# A nanobody against a Bacillaceae cupin domain-containing protein

The target, a cupin domain-containing protein from Bacillaceae: MSISYQKTLNSKQVEVFISNMEETKWEPFVVEGMELGQAHVLRTDIETGTVSGLWKHSPEEHPDGMPFLIHGNETFYVLQGSAELYTPDGEVIQLKKGDMFSGSDGFSATWKTTAPFIKFYTISSAK

The starting nanobody, numbered sequentially along its chain: DVQLVESGGGLVQPGGSLRLSCAASESISKFLFLAWYRQGPGEQRELVAVIIRGVKNEYADSVKGRFTISRDNAKNMVYLLMSNLRPEDTAVYYCNRLSPDPWGQGTQVTVSS

The two are predicted to dock like this:
């Protein structure tokens, strides 16, 4: 459900976005021609350079892993499942339900989903 | 700093088509947003179209169905394909990866019979 109203003093439209994970329509998340999971975008705010939404992925989609590269900043909360991040320097980051992750511009890893995974994310552009 | 240089503008008749190009000085694959803006005479600059990494492209209502934004990461290019052009599309067009990055010179599009 999306709600919009206009703030008279500032002339800027005020927007509120609400959705429910159990009622979410998933769309392919496609980067450079490759489907890297599925997403439900809650909100895109081009003026502040932010995108928020849900992303999901299954172990069978990319059994050997896939690139995970942060451009800007990304913060997410793990709603379901588990994954592993393999960094170029050999570190392994374990992610599971309930974890919160925040990474800055340039973070790079191989993402391997190990159980059906859902996260709520907010991504902001680099400046 | 990334430099973005617009080209491909010109004079075109109403109903015509034109493809604008935006050349980047470095890899564009890392950018979350890549956008085209335009500024008509006496108007404020407005967002026309945007590529958001991984998600569906978005368009201003005035150009939906007529304009298509795209990217070619191998060439470090962003494009705006404009179809069924109208006089009100007359503007200087700019590409940018998001404010507050410096604006380029832009490319003039004039739609006139």
């Amino acid at each position: 459900m999306s709600i919009s109203y206009q703030k008279t003093l500032n002339s800027k439209q005020v927007e509120v976005f609400i959705s429910n994970m159990e009622e979410t329509k998933w769309e392919p998340f496609v980067v450079e021609g490759m489907e890297l999971g599925q997403a439900h975008v809650l909100r895109t705010d081009i003026e502040t350079g932010t995108v928020s939404g849900l992303w999901k992925h299954s172990p069978e989609e990319h059994p050997d892993g896939m690139p995970f590269l942060i451009h800007g900043n990304e913060t997410f909360y793990v709603l379901q499942g588990s994954a592993e991040l393999y960094t170029p320097d050999g570190e392994v980051i374990q992610l599971k339900k309930g974890d919160m992750f925040s990474g800055s511009d340039g973070f790079s890893a191989t993402w391997k989903t190990t159980a059906p995974f859902i996260k709520f994310y907010t991504i902001s552009s680099a400046k | 700093d990334v430099q973005l240089v617009e080209s491909g503008g010109g004079l075109v008749q109403p109903g015509g088509s034109l493809r604008l190009s935006c050349a980047a000085s470095e890899s564009i694959s890392k950018f979350l947003f890549l956008a085209w803006y335009r500024q008509g005479p006496g108007e404020q600059r407005e967002l026309v179209a945007v590529i958001i990494r991984g998600v569906k492209n978005e368009y201003a209502d005035s150009v939906k169905g007529r304009f298509t934004i795209s990217r070619d990461n191998a060439k470090n290019m962003v494009y705006l394909l404009m179809s069924n052009l109208r006089p009100e599309d007359t503007a200087v067009y700019y590409c940018n990866r998001l404010s507050p990055d410096p604006w380029g010179q832009g490319t003039q599009v004039t739609v006139s019979s």

All structures and effects on binding described here were computed, and none has been tested by experiment.

## The binding loops and the target strand at V30

The first variant made three changes to the starting design, which served as the baseline: F33W, R53G and P100V. The predicted outcome was a large decline in binding. In the baseline, F33 in CDR1 lay against target T44, I46, G49 and V51, R53 in CDR2 grazed the surface around target V31, and P100 in CDR3 rested on target K127. The variant could not be placed reliably on the target. Tryptophan may have been too bulky, but the mutations could not be judged separately.

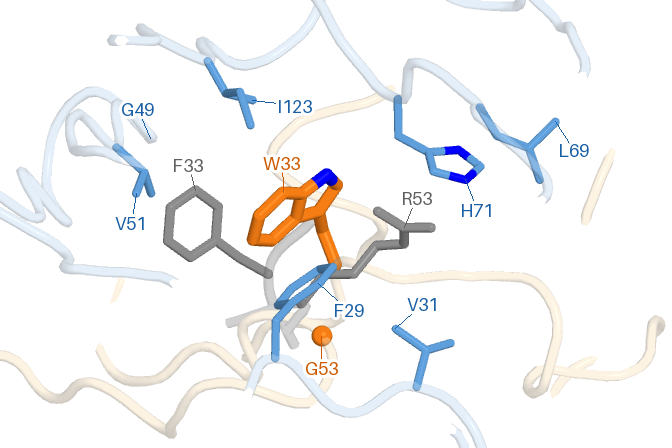
F33W and R53G near target F29, V31, G49, V51 and H71, with old side chains gray, new ones orange and target residues blue. These views use one predicted model apiece and draw its polar contacts as dashes; only those that persist from model to model count as bonds in the text.

The combination of K30R, G54F and S99D was worth a look because it was predicted to impair binding severely. Binder K30 had touched target H71, S99 had no stable partner, and G54 had made a backbone-to-backbone hydrogen bond with target V30. Again no dependable pose emerged. Glycine allows close approaches and backbone angles that other residues disfavor, which made G54F a plausible suspect.

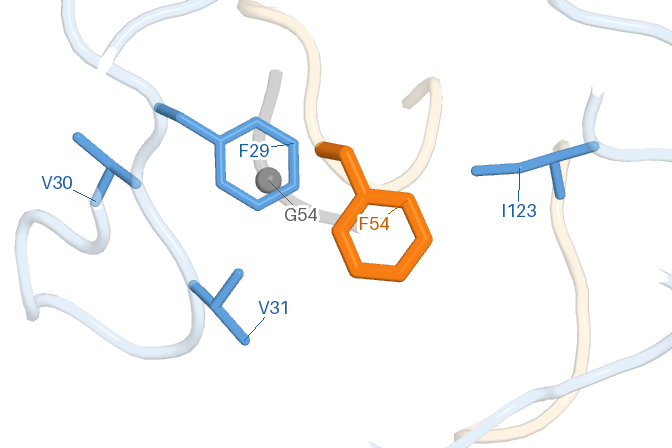
G54F beside target F29, V30, V31 and I123.

G54P, E58D and P100D together raised a flag for a possible large affinity loss. Binder E58 had only brushed target T44, while G54 and P100 had met target V30 and K127. The model found no convincing placement for this variant. Proline restricts the backbone and lacks an amide hydrogen, so it may have disturbed the pairing with V30.

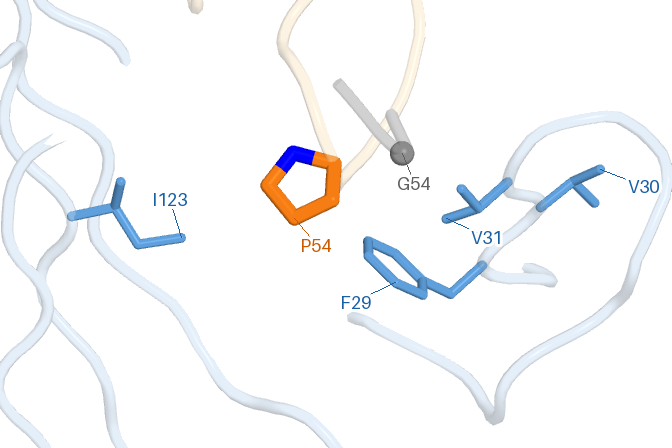
G54P beside target F29, V30, V31 and I123.

Within the binder's CDR2, V55L increased the predicted affinity. Valine had packed against target F29 and V41, and leucine kept these partners, probably filling the hydrophobic patch better with its extra carbon. Neighboring K56 gained contact with target E27, while P100 loosened from target K127. V55L was carried into the baseline.

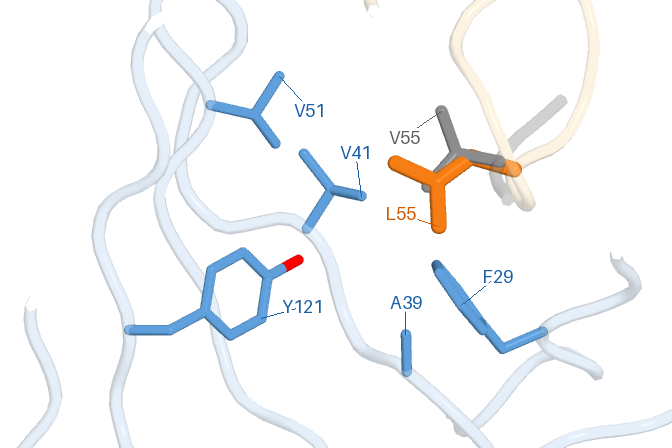
V55L among target F29, A39, V41, V51 and Y121.

## The target surface from T44 to V51

R53E, S99A and P100N left the nanobody a stronger binder in the prediction. Position 53 went from packing on target V31 to grazing it, and A99 came within light reach of target I46 and E47. N100 exchanged proline's faint contact with target K127 for a hydrogen bond to the backbone of target E47.

Elsewhere, binder F33 extended onto target D45 and T50 and R97 bonded to the backbone of target A126, while L32 left target S124 and S125 and V50 eased off target I46. Removing proline may have let CDR3 settle against the target, although no mutation was tested alone. All three joined the baseline.

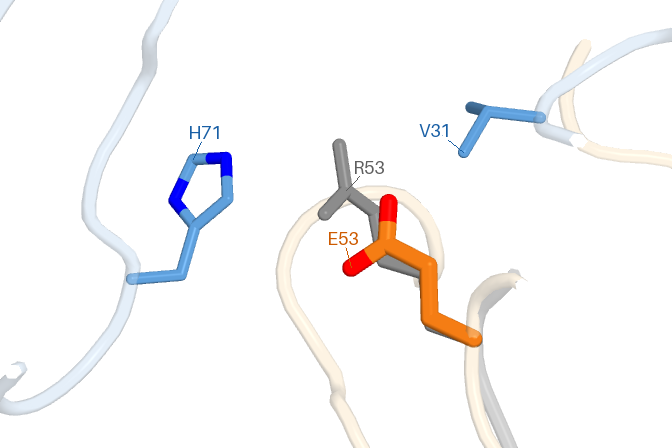
R53E near target V31 and H71.

Next, F33L, G54A and L55K were made in the binder, and the computed outcome was a steep decline. No trustworthy pose remained. Each mutation altered an established contact: leucine offered less surface than the ring lying on target T44 to V51, alanine added a methyl group beside the bond to target V30, and lysine brought charge to the nonpolar target F29 and V41. Any of these could have contributed.

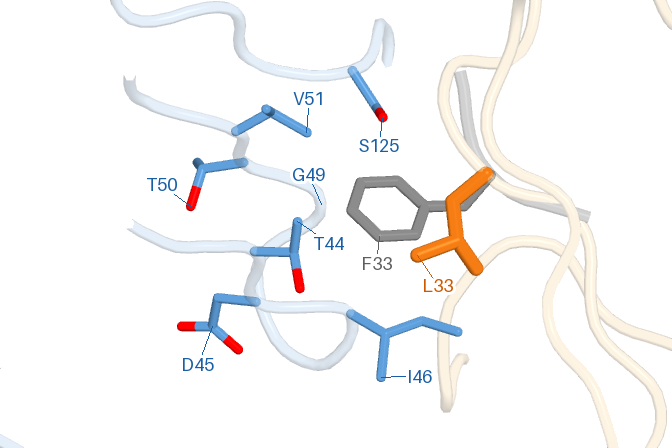
F33L, laid onto the earlier design's pose, with target T44, D45, I46, G49, T50 and V51.

I52H deserved a look because it impaired modeled binding. Histidine still met target T44, as isoleucine had, and binder V50 regained target I46. However, L32 lost target V51, F33 lost target D45, and R97 lost its bond to target A126. The flat, polar ring apparently fitted this CDR2 site less well and unsettled other contacts. The baseline kept I52.

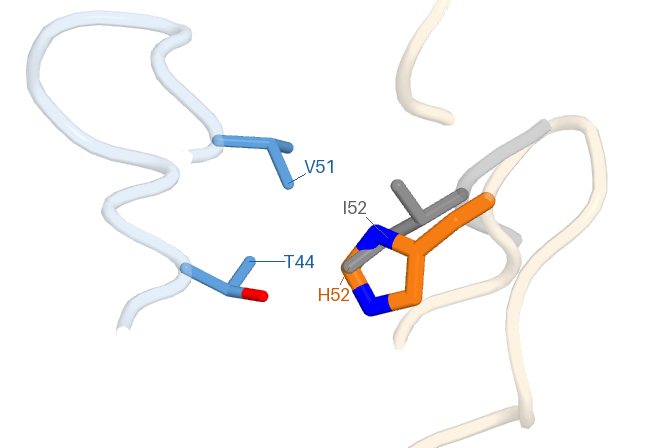
I52H next to target T44 and V51.

The flag on L55A, A99S and N100D was a possible major loss of affinity. Alanine at 55 no longer reached target F29 and scarcely met V41, while serine at 99 kept alanine's light contacts. D100 gave up the hydrogen bond to target E47 and only skimmed K127. Reduced hydrophobic packing and an acid placed near the acidic E47 were both reasonable explanations.

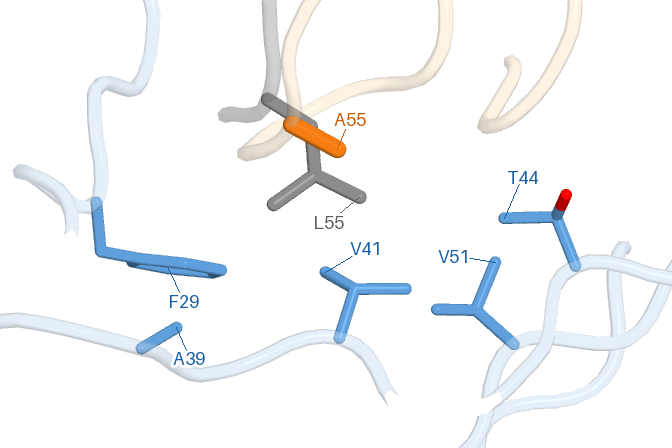
L55A among target F29, A39, V41, T44 and V51.

Together, V50M, E58P and L98G decreased the binder's predicted affinity. M50 packed on target I46 more fully than valine had, and P58 lost a marginal contact with target T44. G98 gave up leucine's packing on target S125 and just brushed I46, while A99 gained a backbone bond to I46. These contacts did not explain the decline, though proline may have strained the binder strand at 58. The baseline was unchanged.

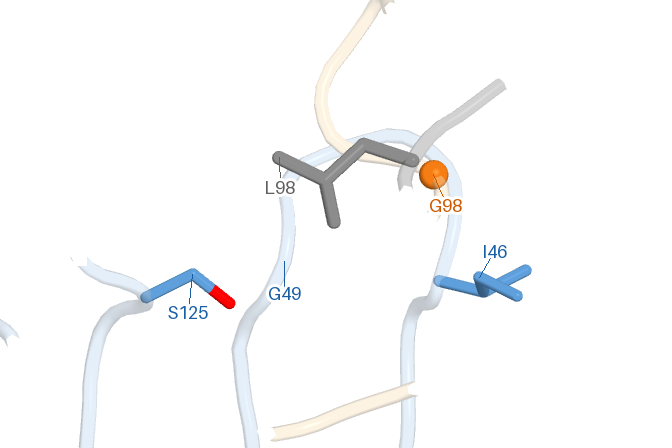
L98G near target I46, G49 and S125.

## Target L69, H71 and the surrounding contacts

K30G, L32M and I52P left a binder that was expected to be weaker. G30 retained only faint contact with target L69 and H71, although binder S29 and F31 now engaged H71. M32 kept leucine's partners, target V51 and I123, but P52 lost target T44. As with I52H, the contacts from F33 to target D45 and from R97 to target A126 disappeared, suggesting that isoleucine helped seat the binder.

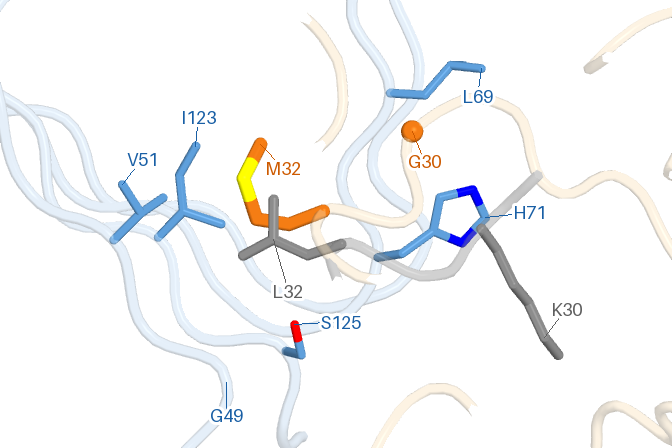
L32M and K30G with target V51, L69, H71, I123 and S125.

The binder then received G54N, R97N and N100R, and the predicted result was a sharp decline. N54 packed on target F29, V30 and V31 but lacked glycine's backbone bond. The shorter N97 no longer reached target A126, and R100 traded the bond to target E47 for a glancing contact with K127, a like charge. New contacts, including a bond from binder E58 to target T44, apparently did not make up for these losses.

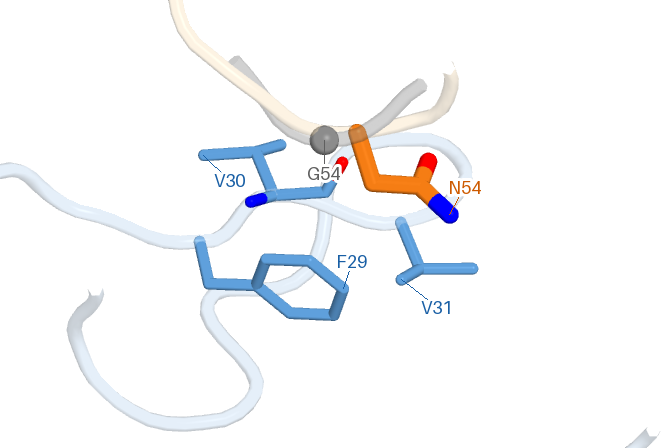
G54N beside target F29, V30 and V31.

K30W, L98G and D101A merited a look because together they improved predicted binding. Lysine had touched only target H71, whereas W30 packed on both L69 and H71 and hydrogen-bonded to H71. Tryptophan suits such a site because it combines a broad nonpolar face with a hydrogen-bond donor. Position 101 had no stable target partner before or after.

G98 again gave up target S125, and A99 again bonded to the backbone of target I46. N100 now paired backbone to backbone with target E47, and L32 gained target T50. Glycine may have freed CDR3 to lie along this loop, but its earlier appearance in a weaker variant cautioned against crediting it alone. All three mutations entered the baseline.

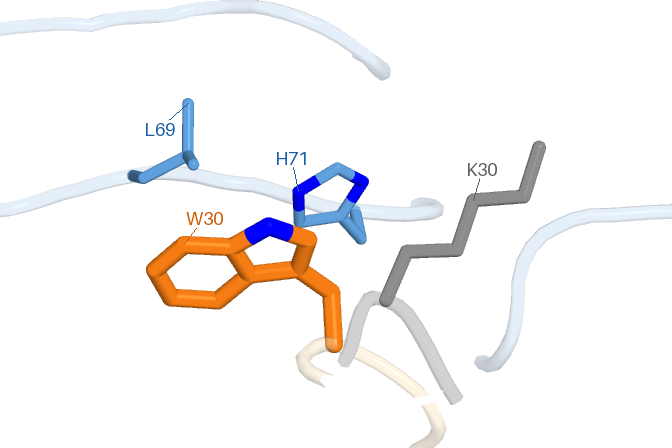
K30W against target L69 and H71.

## The target loop at I46 and E47 and the flanking strands

A35M, A99N and N100Y were flagged for a possible large drop in affinity. M35 packed on target I46, which alanine had only grazed, and Y100 lay against target K127. However, positions 99 and 100 lost their backbone bonds to target I46 and E47. The whole pose shifted, and binder F33 came off target D45 and I46. The larger side chains probably could not be accommodated in the previous arrangement.

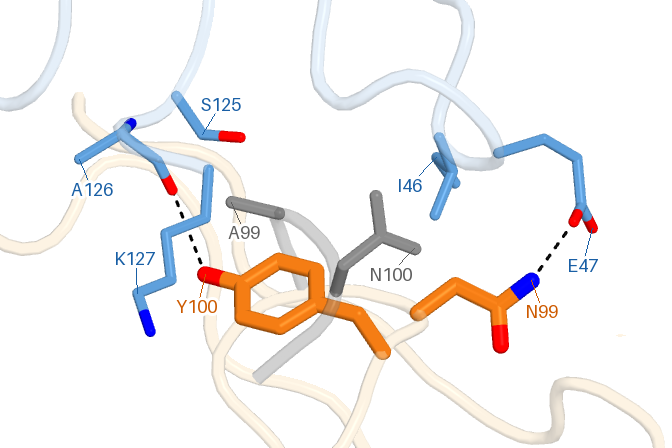
A99N and N100Y, with the old binder laid onto the new pose, near target I46, E47, S125, A126 and K127.

On its own, F33I lowered the binder's computed affinity. Phenylalanine had covered target T44, D45, I46, G49, T50 and V51, but isoleucine reached only I46 and G49. Binder L47 and V50 picked up target I46, while L32 lost target T50 and framework N73 lost its bond to target E32. Hydrophobicity alone seemed insufficient here, and the ring's shape probably mattered. F33 stayed.

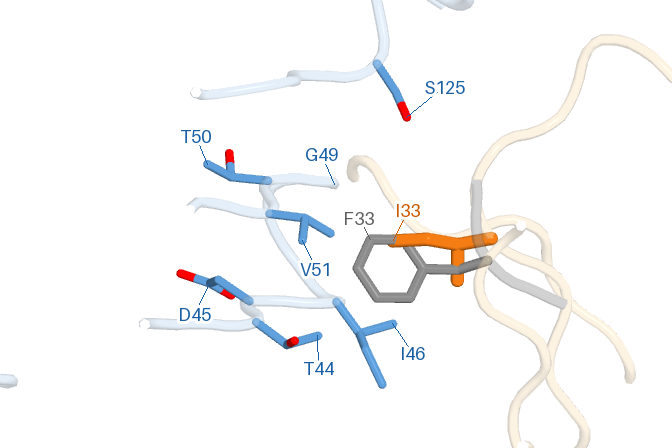
F33I against target T44, D45, I46, G49, T50 and V51.

V50I, G54Y and R97K left a much weaker binder in the model. I50 packed more closely on target I46. Y54 kept the backbone bond to target V30 and added contact with F29, V31 and I123, but binder L55 lost target F29 and N73 lost target E32. K97 failed to hold arginine's bond to target A126. Tyrosine may have gained its contacts at its neighbor's expense, so preserving the V30 bond was not enough in this combination.

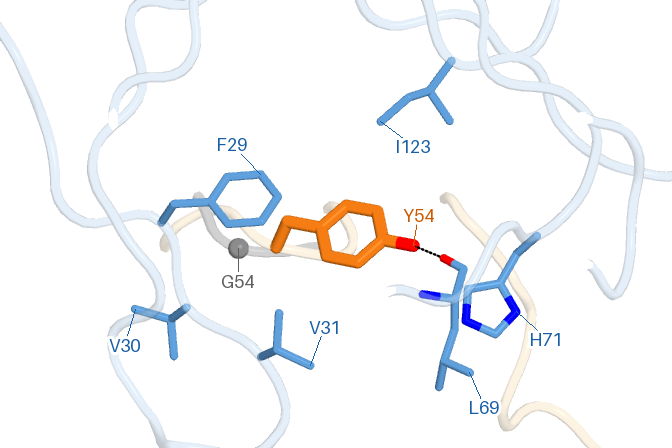
G54Y near target F29, V30, V31 and I123.

A single change, G98R, was then made in CDR3, and the predicted outcome was a decline. Glycine had only skimmed target I46, whereas arginine packed on target G49 and bonded to the backbone of K127. Binder A99 and N100 added contacts with target E47, but R97 lost its bond to target A126. The new arginine may have displaced its neighbor, and the baseline kept glycine.

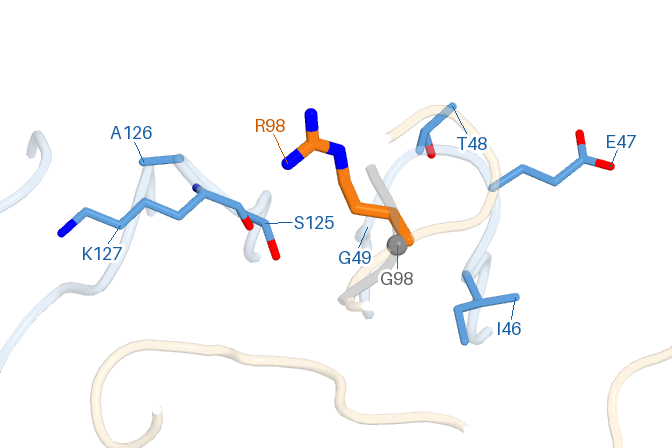
G98R near target I46, E47, G49, A126 and K127.

W30K, L55G and N100D were worth examining because they greatly impaired predicted binding. K30 still touched target H71 but lost the hydrogen bond and the packing on L69. G55 left target F29 and V41, merely brushing V30. D100 kept the backbone pairing with target E47, so the lost packing at 30 and 55 was the more visible explanation, though charge repulsion could also have contributed.

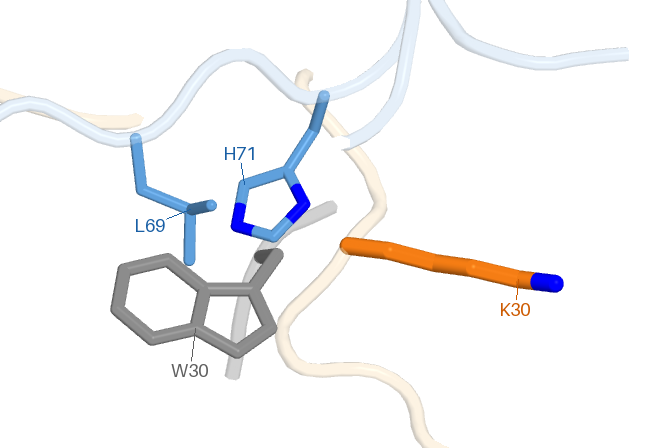
W30K beside target L69 and H71.

## The complete interface

The best design carried K30W, R53E, V55L, L98G, S99A, P100N and D101A. It was predicted to bind far better than the starting nanobody, with moderate confidence in the modeled interface.

Its sequence: DVQLVESGGGLVQPGGSLRLSCAASESISWFLFLAWYRQGPGEQRELVAVIIEGLKNEYADSVKGRFTISRDNAKNMVYLLMSNLRPEDTAVYYCNRGANAPWGQGTQVTVSS

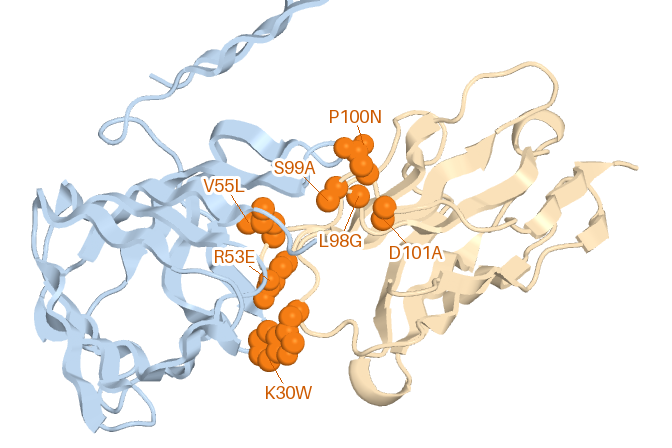
The final complex, with the target pale blue, the binder pale orange and side chains that differ from the start shown as orange spheres.

The predictions favored hydrophobic side chains shaped to each target patch. Single mutations supported leucine over valine at binder position 55, against target F29 and V41, phenylalanine over isoleucine at 33, against target T44 to V51, and isoleucine over histidine at 52, against target T44. W30 on target L69 and H71 was supported only in combinations. Binder L32 on target T50, V51 and I123, and framework Y37 on target I46, completed the packing.

The favored polar contacts largely involved the target's backbone: binder G54 with V30, A99 with I46, N100 with E47, and R97 with A126. Glycine at 98 accompanied this arrangement and did better than arginine. Binder K56 also formed a salt bridge with target E27, and N73 a hydrogen bond with target E32.

The predictions argued against replacing G54 or R97, shrinking or charging L55, and putting aspartate or a bulky residue at 100, although these changes were only seen alongside others. Above all, they disfavored adding local contacts at the cost of the existing packing and backbone bonds.